The target is an ArsR/SmtB family transcription factor from Alphaproteobacteria. Its binding site is a mostly helical surface, rich in nonpolar side chains with charged residues among them.

Target sequence: MQEITPELVRTFSALSDPVRMATLARLAEGPATVGELAEPFALSAAGFSKHLSVLQSAGLVDKQLDGRKHICSLNVEPLRAAFDWLSFYRHFWSDNLDRLDTFLGQISAKDTGKNTGK

Starting design, a 93-residue minibinder: PSIPETVKEIVKLAKKLIDLLDDKDKELSKQERKDLKELFDLVVELGMSKEYKDKKANLDKAPPAMVIAILFIEGLAFVVATFSIYYTAKANQ

Predicted complex (target, then binder):
């Protein structure tokens, strides 16, 4: 049986932001400098640094000094633990995806009452 | 696209992938990798949209159906991110 730990909660919280998701996706392809990671976002250096700090605190990003530059890399181990936890509860996710799909179908039909077809 | 329309597409893709992701060492097919990337991109794009951010910041004023959709997507985001990022990292090892 998989327990939810403070570490897992921190991992899931870190993953629930689109800037952090995109940052981790970039690091999944290989290491990068802080500047390279920040470049796609319209954020101040301080704003991006807060996101990076969250990822580091969750153990998802390691930062190493290479010369004068900080090189960030992905630590996959919290993701492996999160994967195991999520897989144990697969039927919960499957059941709730079905319920949400039905619910959204009902809302879409009512909300499109003024829709002229296309 | 509206938030409910985008969420419905996210749910559709997630349902296609949920049973195929029960083994973290599984080799994904070309189509499965494409679907997972599409799912990831939709979640990221939704989360970065101004409309979604505004609705999320004002949940206390949203219709109950919108609140449920947003809270479910916020919970689902870590599922999608975990699977997509993990498989991308595995593919690059």
């Amino acid at each position: 049986m998989q327990e939810i730990t403070p570490e897992l909660v921190r991992t899931f919280s870190a993953l629930s932001d689109p800037v952090r998701m995109a940052t981790l996706a970039r690091l999944a392809e290989g290491p990068a400098t802080v500047g390279e990671l920040a470049e796609p976002f319209a954020l101040s250096a301080a704003g991006f640094s807060k996101h990076l700090s969250v990822l580091q605190s969750a153990g998802l990003v390691d930062k190493q000094l290479d010369g004068r530059k900080h090189i960030c890399s992905l630590n996959v181990e919290p993701l492996r633990a999160a994967f195991d936890w999520l897989s144990f509860y697969r039927h919960f996710w499957s059941d709730n995806l079905d319920r949400l799909d039905t619910f959204l179908g009902q809302i879409s039909a009512k909300d499109t009452g003024k829709n002229t077809g296309k | 696209p509206s938030i409910p329309e985008t969420v419905k597409e996210i749910v559709k893709l997630a349902k296609k992938l949920i049973d195929l992701l029960d083994d973290k060492d599984k080799e994904l097919s070309k189509q499965e990798r494409k679907d997972l990337k599409e799912l990831f991109d939709l979640v990221v794009e939704l989360g970065m949209s101004k409309e979604y951010k505004d609705k999320k910041a004002n949940l206390d004023k949203a219709p109950p159906a919108m609140v449920i959709a947003i809270l479910f997507i916020e919970g689902l985001a870590f599922v999608v991110a975990t699977f997509s990022i993990y498989y991308t990292a595995k593919a690059n090892q």

All structures and binding outcomes described here are computational estimates, and none has been measured.

In the starting design, binder helix 4 runs along the site from target F103 and L100, past W93, L86 and F83, to A28. Binder helix 1 lies against target L97 through L104, while helix 2 meets the region around target M21. Each mutant is made from, and compared with, the working design, meaning the best-ranked sequence up to that point.

The first mutant carries I85→R in helix 4, where the isoleucine rests against target L24, A25 and L79. If the binder takes on this substitution, its engagement with the target is predicted to be severely impaired. The mutant cannot be placed on the target with confidence. A long, charged side chain probably cannot settle into this compact nonpolar pocket, and I85 stays.

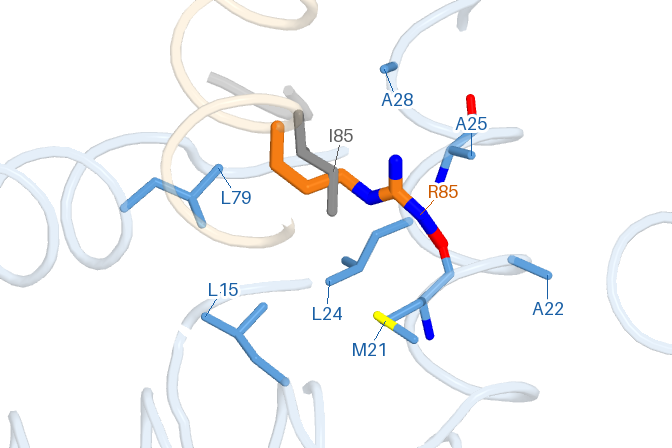
I85→R is shown with the old side chain in gray, the new one in orange, and target residues including L24, A25 and L79 in blue. Each close-up shows one of several predicted models, with close polar atoms joined by dashes; the discussion ignores those that don't recur across predictions.

Y86→H replaces a helix 4 tyrosine that touches target V76 and F83 and hydrogen-bonds to R80. Predicted binding holds. Histidine keeps only the contact with target F83, suggesting that the tyrosine's other interactions add little. A tie does not displace the working design, so Y86 remains.

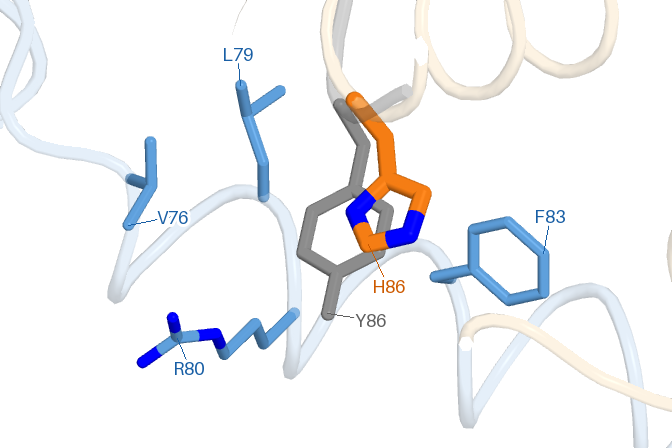
Y86→H is shown with target V76, R80 and F83.

T82→Y alters a helix 4 threonine seated against target A82, F83 and L86. With it, the binder is expected to grip the target worse. Tyrosine retains those neighbors and hydrogen-bonds to the backbone of target L79 and F83, but contacts shift elsewhere, with binder V79 losing target L86 and binder V44 losing target M21. The large ring may disturb the overall fit despite its new bonds, and it is not kept.

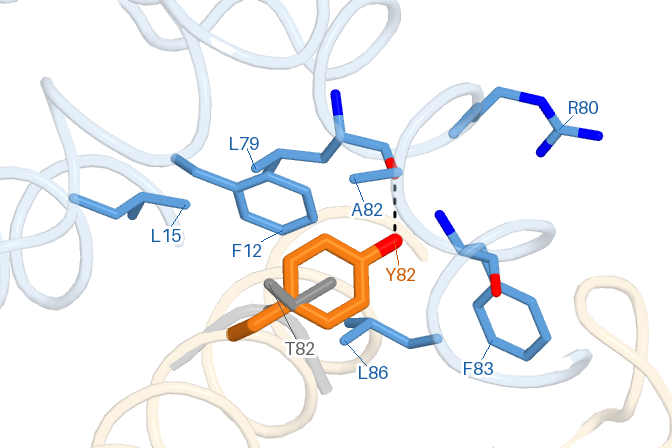
T82→Y is shown with target L79, A82, F83 and L86.

N92→Q lengthens a residue at the end of helix 4 that touches target E29 and hydrogen-bonds to the backbone of A28. The modelled result is essentially unaltered binding. Glutamine stays against target E29 without the hydrogen bond, which therefore seems dispensable. N92 remains.

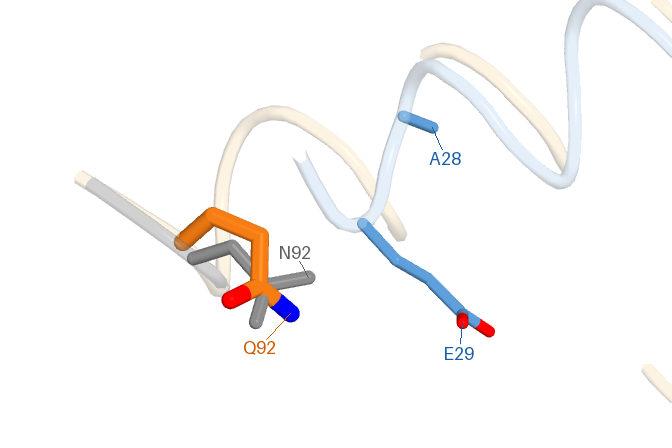
N92→Q is shown with target A28 and E29.

I85→V shortens the isoleucine that sits among target L24, A25 and L79. If the binder adopts valine, its modelled engagement is preserved. The new side chain meets target L24, L74 and L79, so a slightly smaller branched, nonpolar residue appears to serve this pocket equally well. The working design is unchanged.

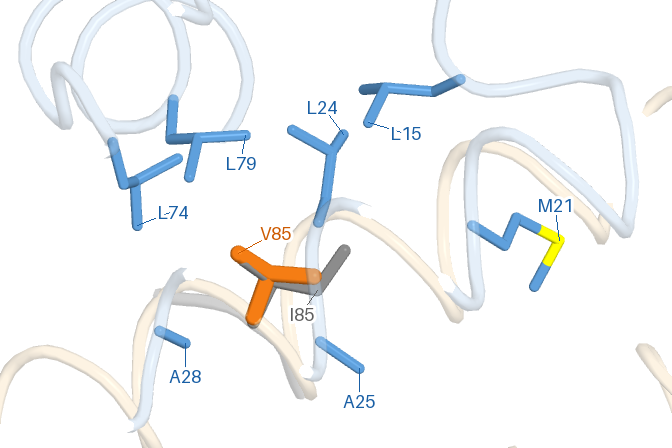
I85→V is shown with target L24, A25, L74 and L79.

A89→T changes a helix 4 alanine that faces target A28. Predicted binding worsens. Threonine contacts target L74 and V76 instead, and its larger, partly polar side chain may prevent the close approach that a methyl group allows. A89 is retained.

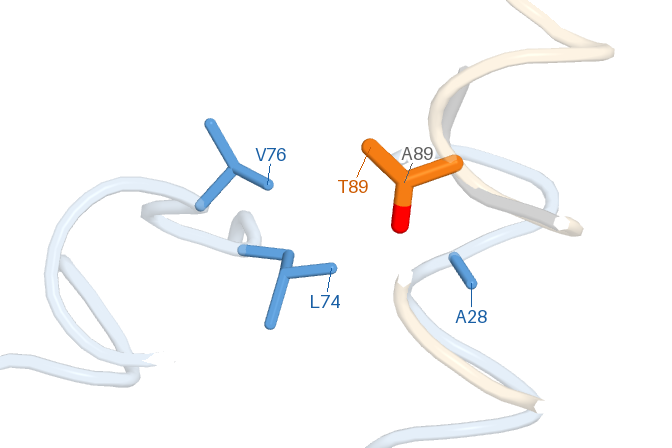
A89→T is shown with target A28, L74 and V76.

T82→I returns to the threonine beside target A82, F83 and L86. With isoleucine, the binder is computed to grip the target about the same. The side chain now meets target F12 and L15, while binder D25 gains a salt bridge to target R80 and some contacts from helices 1 and 2 lapse. Isoleucine branches near the backbone as threonine does, which may be why it is tolerated. T82 stays.

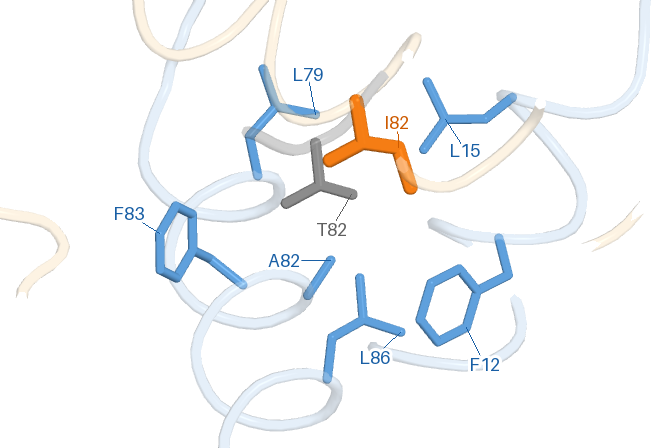
T82→I is shown with target F12, L15, A82, F83 and L86.

V11→W enlarges a helix 1 valine that lies against target L97, L100 and D101. The prediction is impaired binding. Tryptophan reaches the same residues, while binder K15 loses its contact with target L97. The added bulk probably crowds a space that valine already fills, and the substitution is dropped.

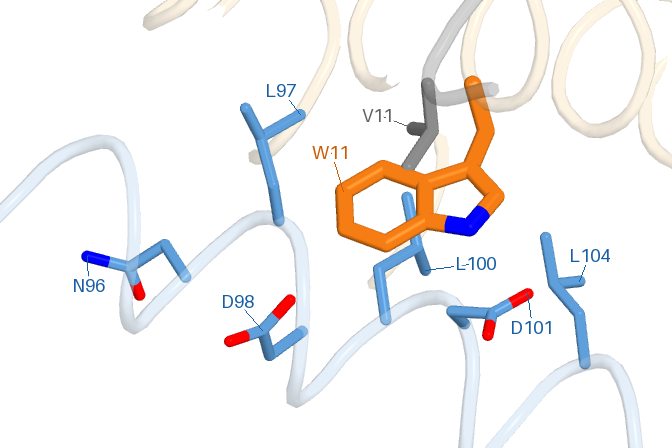
V11→W is shown with target L97, L100 and D101.

A69→I replaces a helix 4 alanine that only grazes target L100. If the binder takes on isoleucine, its engagement is predicted to be enhanced. The new side chain reaches target L104, and farther along the helix binder F78 picks up target S16. Isoleucine likely fills a nonpolar gap that alanine leaves open. This mutant becomes the working design.

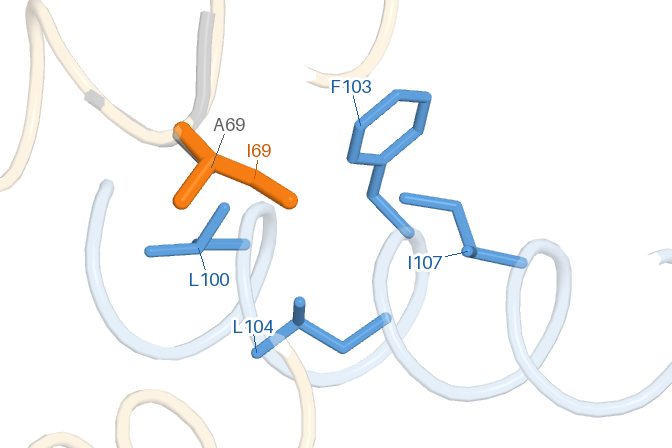
A69→I is shown with target L100, F103 and L104.

F40→V changes the helix 2 phenylalanine that covers target M21 and A25. Computed binding worsens sharply. Valine touches target M21 but no longer reaches A25, and new contacts from binder V43 and V44 do not compensate. The broad ring seems necessary to bury this patch, so F40 stays.

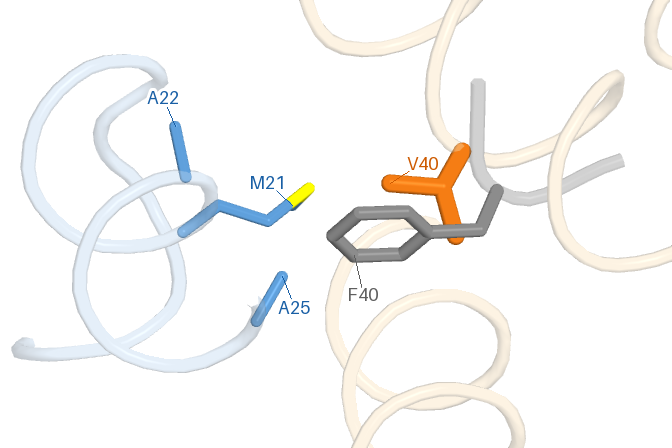
F40→V is shown with target M21, A22 and A25.

I18→K replaces a helix 1 isoleucine that, in the working design, contacts target W93, S94 and L97. With lysine, the binder's predicted grip is about the same. A salt bridge to target D98 takes the place of those contacts and may roughly offset their loss. The substitution is not carried forward.

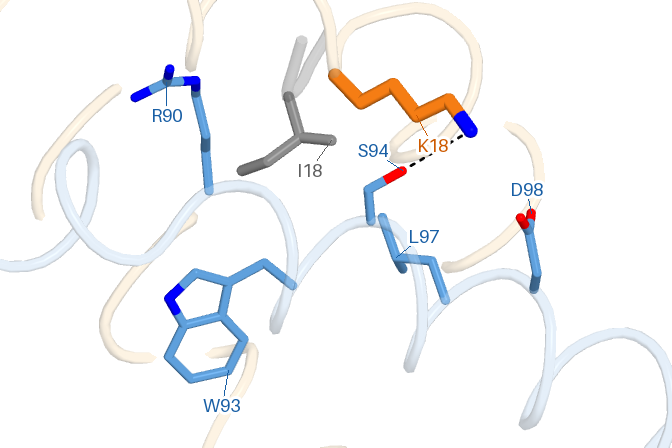
I18→K is shown with target W93, S94, L97 and D98.

I85→W puts an aromatic residue in place of the isoleucine facing target L24, A25 and L79. The modelled result is greatly impaired binding, and no reliable bound arrangement emerges. Together with the arginine and valine mutants, this suggests a pocket limited by size, where nonpolar character alone is not enough. I85 is retained.

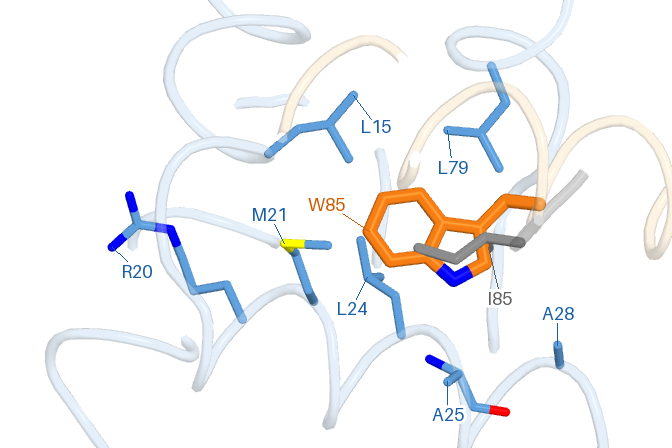
I85→W is shown with target M21, L24, A25 and L79.

S84→Y alters a helix 4 serine that has no consistent partner on the target. If the binder adopts tyrosine, its engagement is expected to be enhanced. The ring settles against target A25, although binder V7 loses contact with target L104. Tyrosine probably spans a distance that serine cannot, extending the patch covered by binder F40 and I85. The working design now carries A69→I + S84→Y.

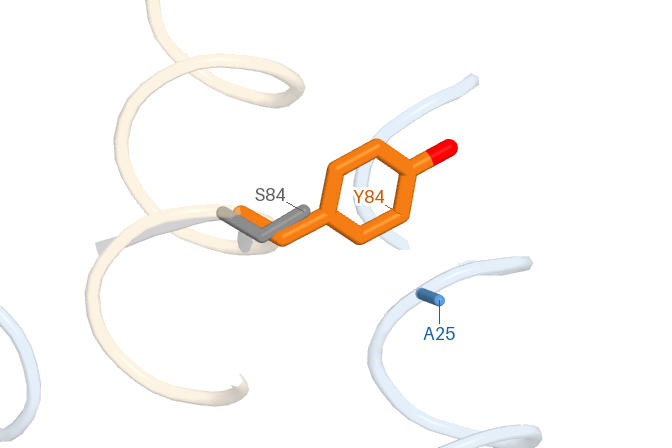
S84→Y is shown with target A25.

L21→M changes a binder loop residue whose backbone hydrogen-bonds to target S87. Predicted binding holds. Methionine lies against target L86, S87, R90 and W93, while binder I18 loses target L97 and binder K24 sits less closely against target D84. These gains and losses may cancel, and L21 remains.

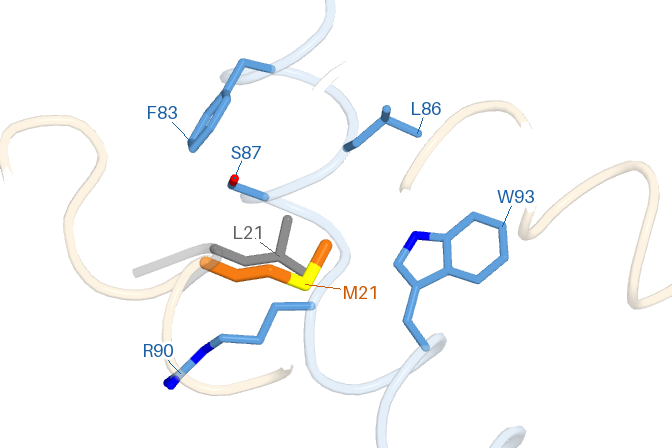
L21→M is shown with target L86, S87, R90 and W93.

T82→S removes a methyl group from the threonine adjoining target A82, F83 and L86. With serine, the binder is modelled to grip the target worse. The side chain only brushes these residues and target L15 and L79. Given the tyrosine and isoleucine results, moderate bulk appears to matter more here than a hydroxyl group. T82 is kept.

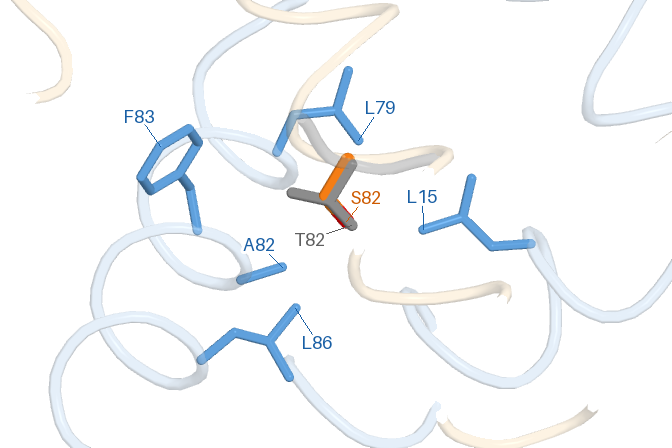
T82→S is shown with target L15, L79, A82, F83 and L86.

F83→Y adds a hydroxyl to the binder's helix 4 phenylalanine, which rests against the target's own F83. The computed outcome is unaltered binding. The ring contact persists and a hydrogen bond forms to target S87, perhaps worth no more than the bonds to water that it replaces. The working design does not change.

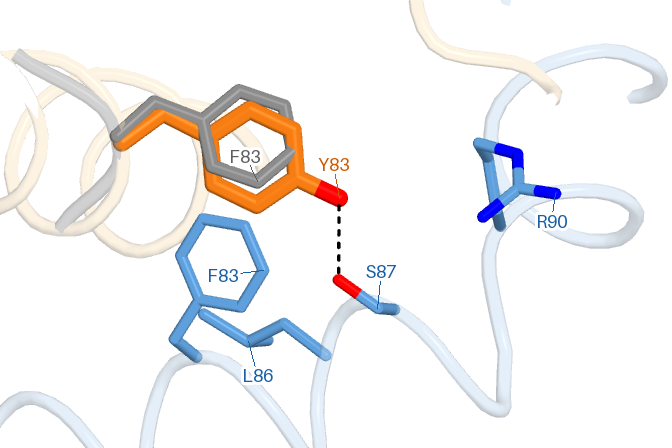
Binder F83→Y is shown with target F83, L86, S87 and R90.

Y87→R replaces another helix 4 ring in contact with target F83. If the binder takes on arginine, its engagement is predicted to be preserved. Arginine makes only a glancing contact with that residue, which suggests that position 87 is peripheral. Y87 stays.

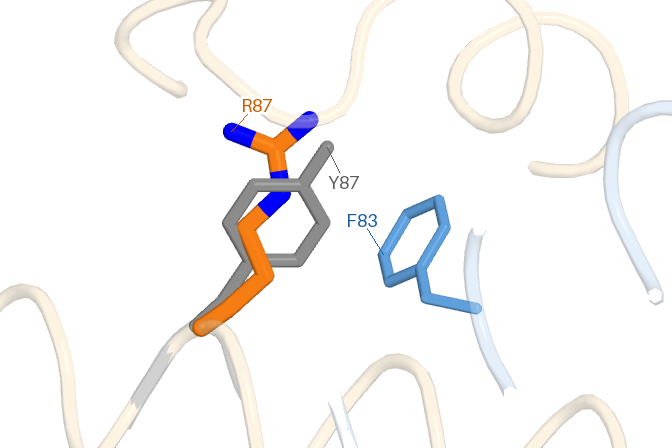
Y87→R is shown with target F83.

A65→L enlarges an alanine early in helix 4 that touches target F103. Modelled binding holds. Leucine just reaches target I107, while binder I68 and I69 lose target F103 and L104, respectively. The contacts do not explain why these losses carry no apparent cost. A65 remains.

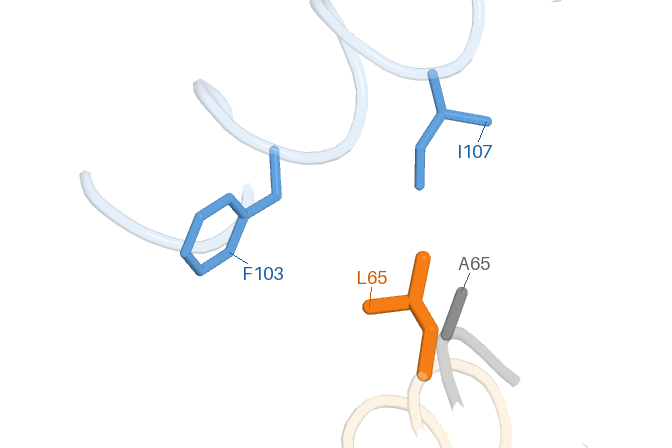
A65→L is shown with target F103 and I107.

F78→P replaces a phenylalanine in the middle of helix 4 that lies against target F12, L15 and S16. With proline, the binder is predicted to grip the target better. Proline only skims those residues and target M21, while neighboring binder A77 gains a contact with M21. The contacts do not readily explain the gain, particularly as proline usually destabilizes a helix. A local bend or the removal of the bulky ring may let the helix sit more favorably. The substitution is carried forward.

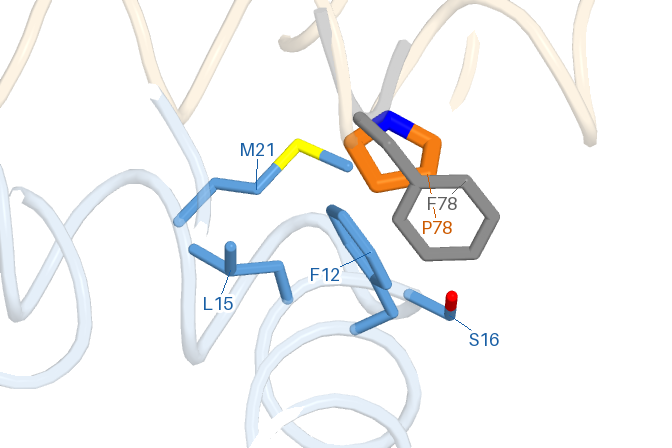
F78→P is shown with target F12, L15, S16 and M21.

The best design overall carries A69→I + S84→Y + F78→P. Its predicted binding ranks far above that of the starting design, and its interface is modelled with confidence.

Final sequence: PSIPETVKEIVKLAKKLIDLLDDKDKELSKQERKDLKELFDLVVELGMSKEYKDKKANLDKAPPAMVIIILFIEGLAPVVATFYIYYTAKANQ

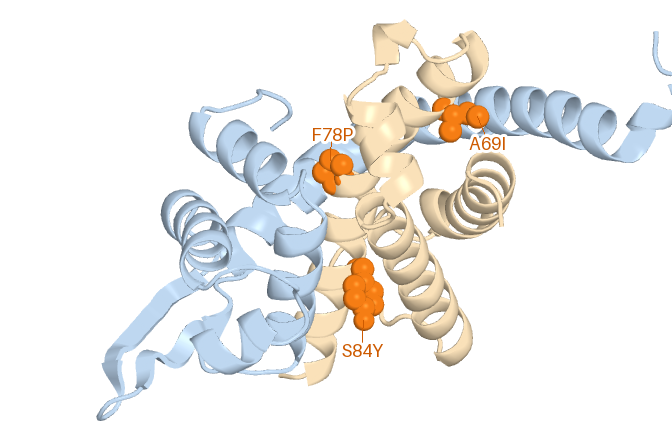
The whole final complex is shown with the target in pale blue, the binder in pale orange, and the side chains that differ from the start as orange spheres.

For this target, the predictions favor a largely nonpolar face on binder helix 4, flanked by helices 1 and 2, with side-chain size matched to each position. The patch around target M21, L24, A25 and L79 is the most sensitive of those sampled. It favors a broad ring at binder position 40, a compact branched residue such as isoleucine or valine at 85, and the reach of tyrosine at 84. Nearby, binder position 82 suits threonine or isoleucine, and 89 suits alanine. Toward target L97, L100 and L104, the predictions prefer isoleucine at binder position 69 and valine at 11. Proline is favored over phenylalanine at 78, though that is best treated as specific to this design. Binder F72, L76 and V79 also line the interface, and binder K15, D22 and K24 form salt bridges, but no mutant tests their importance.

The substitutions to avoid, by these predictions, are arginine or tryptophan at binder position 85, a small side chain at 40, added bulk at 11 or 89, and either a large ring or too little volume at 82. Binder positions 18, 21, 65, 83, 86, 87 and 92 each tolerate the one alternative tried. Added hydrogen bonds and salt bridges bring no net predicted gain in these mutants, whereas extending a small residue onto nearby nonpolar surface, as at 69 and 84, does.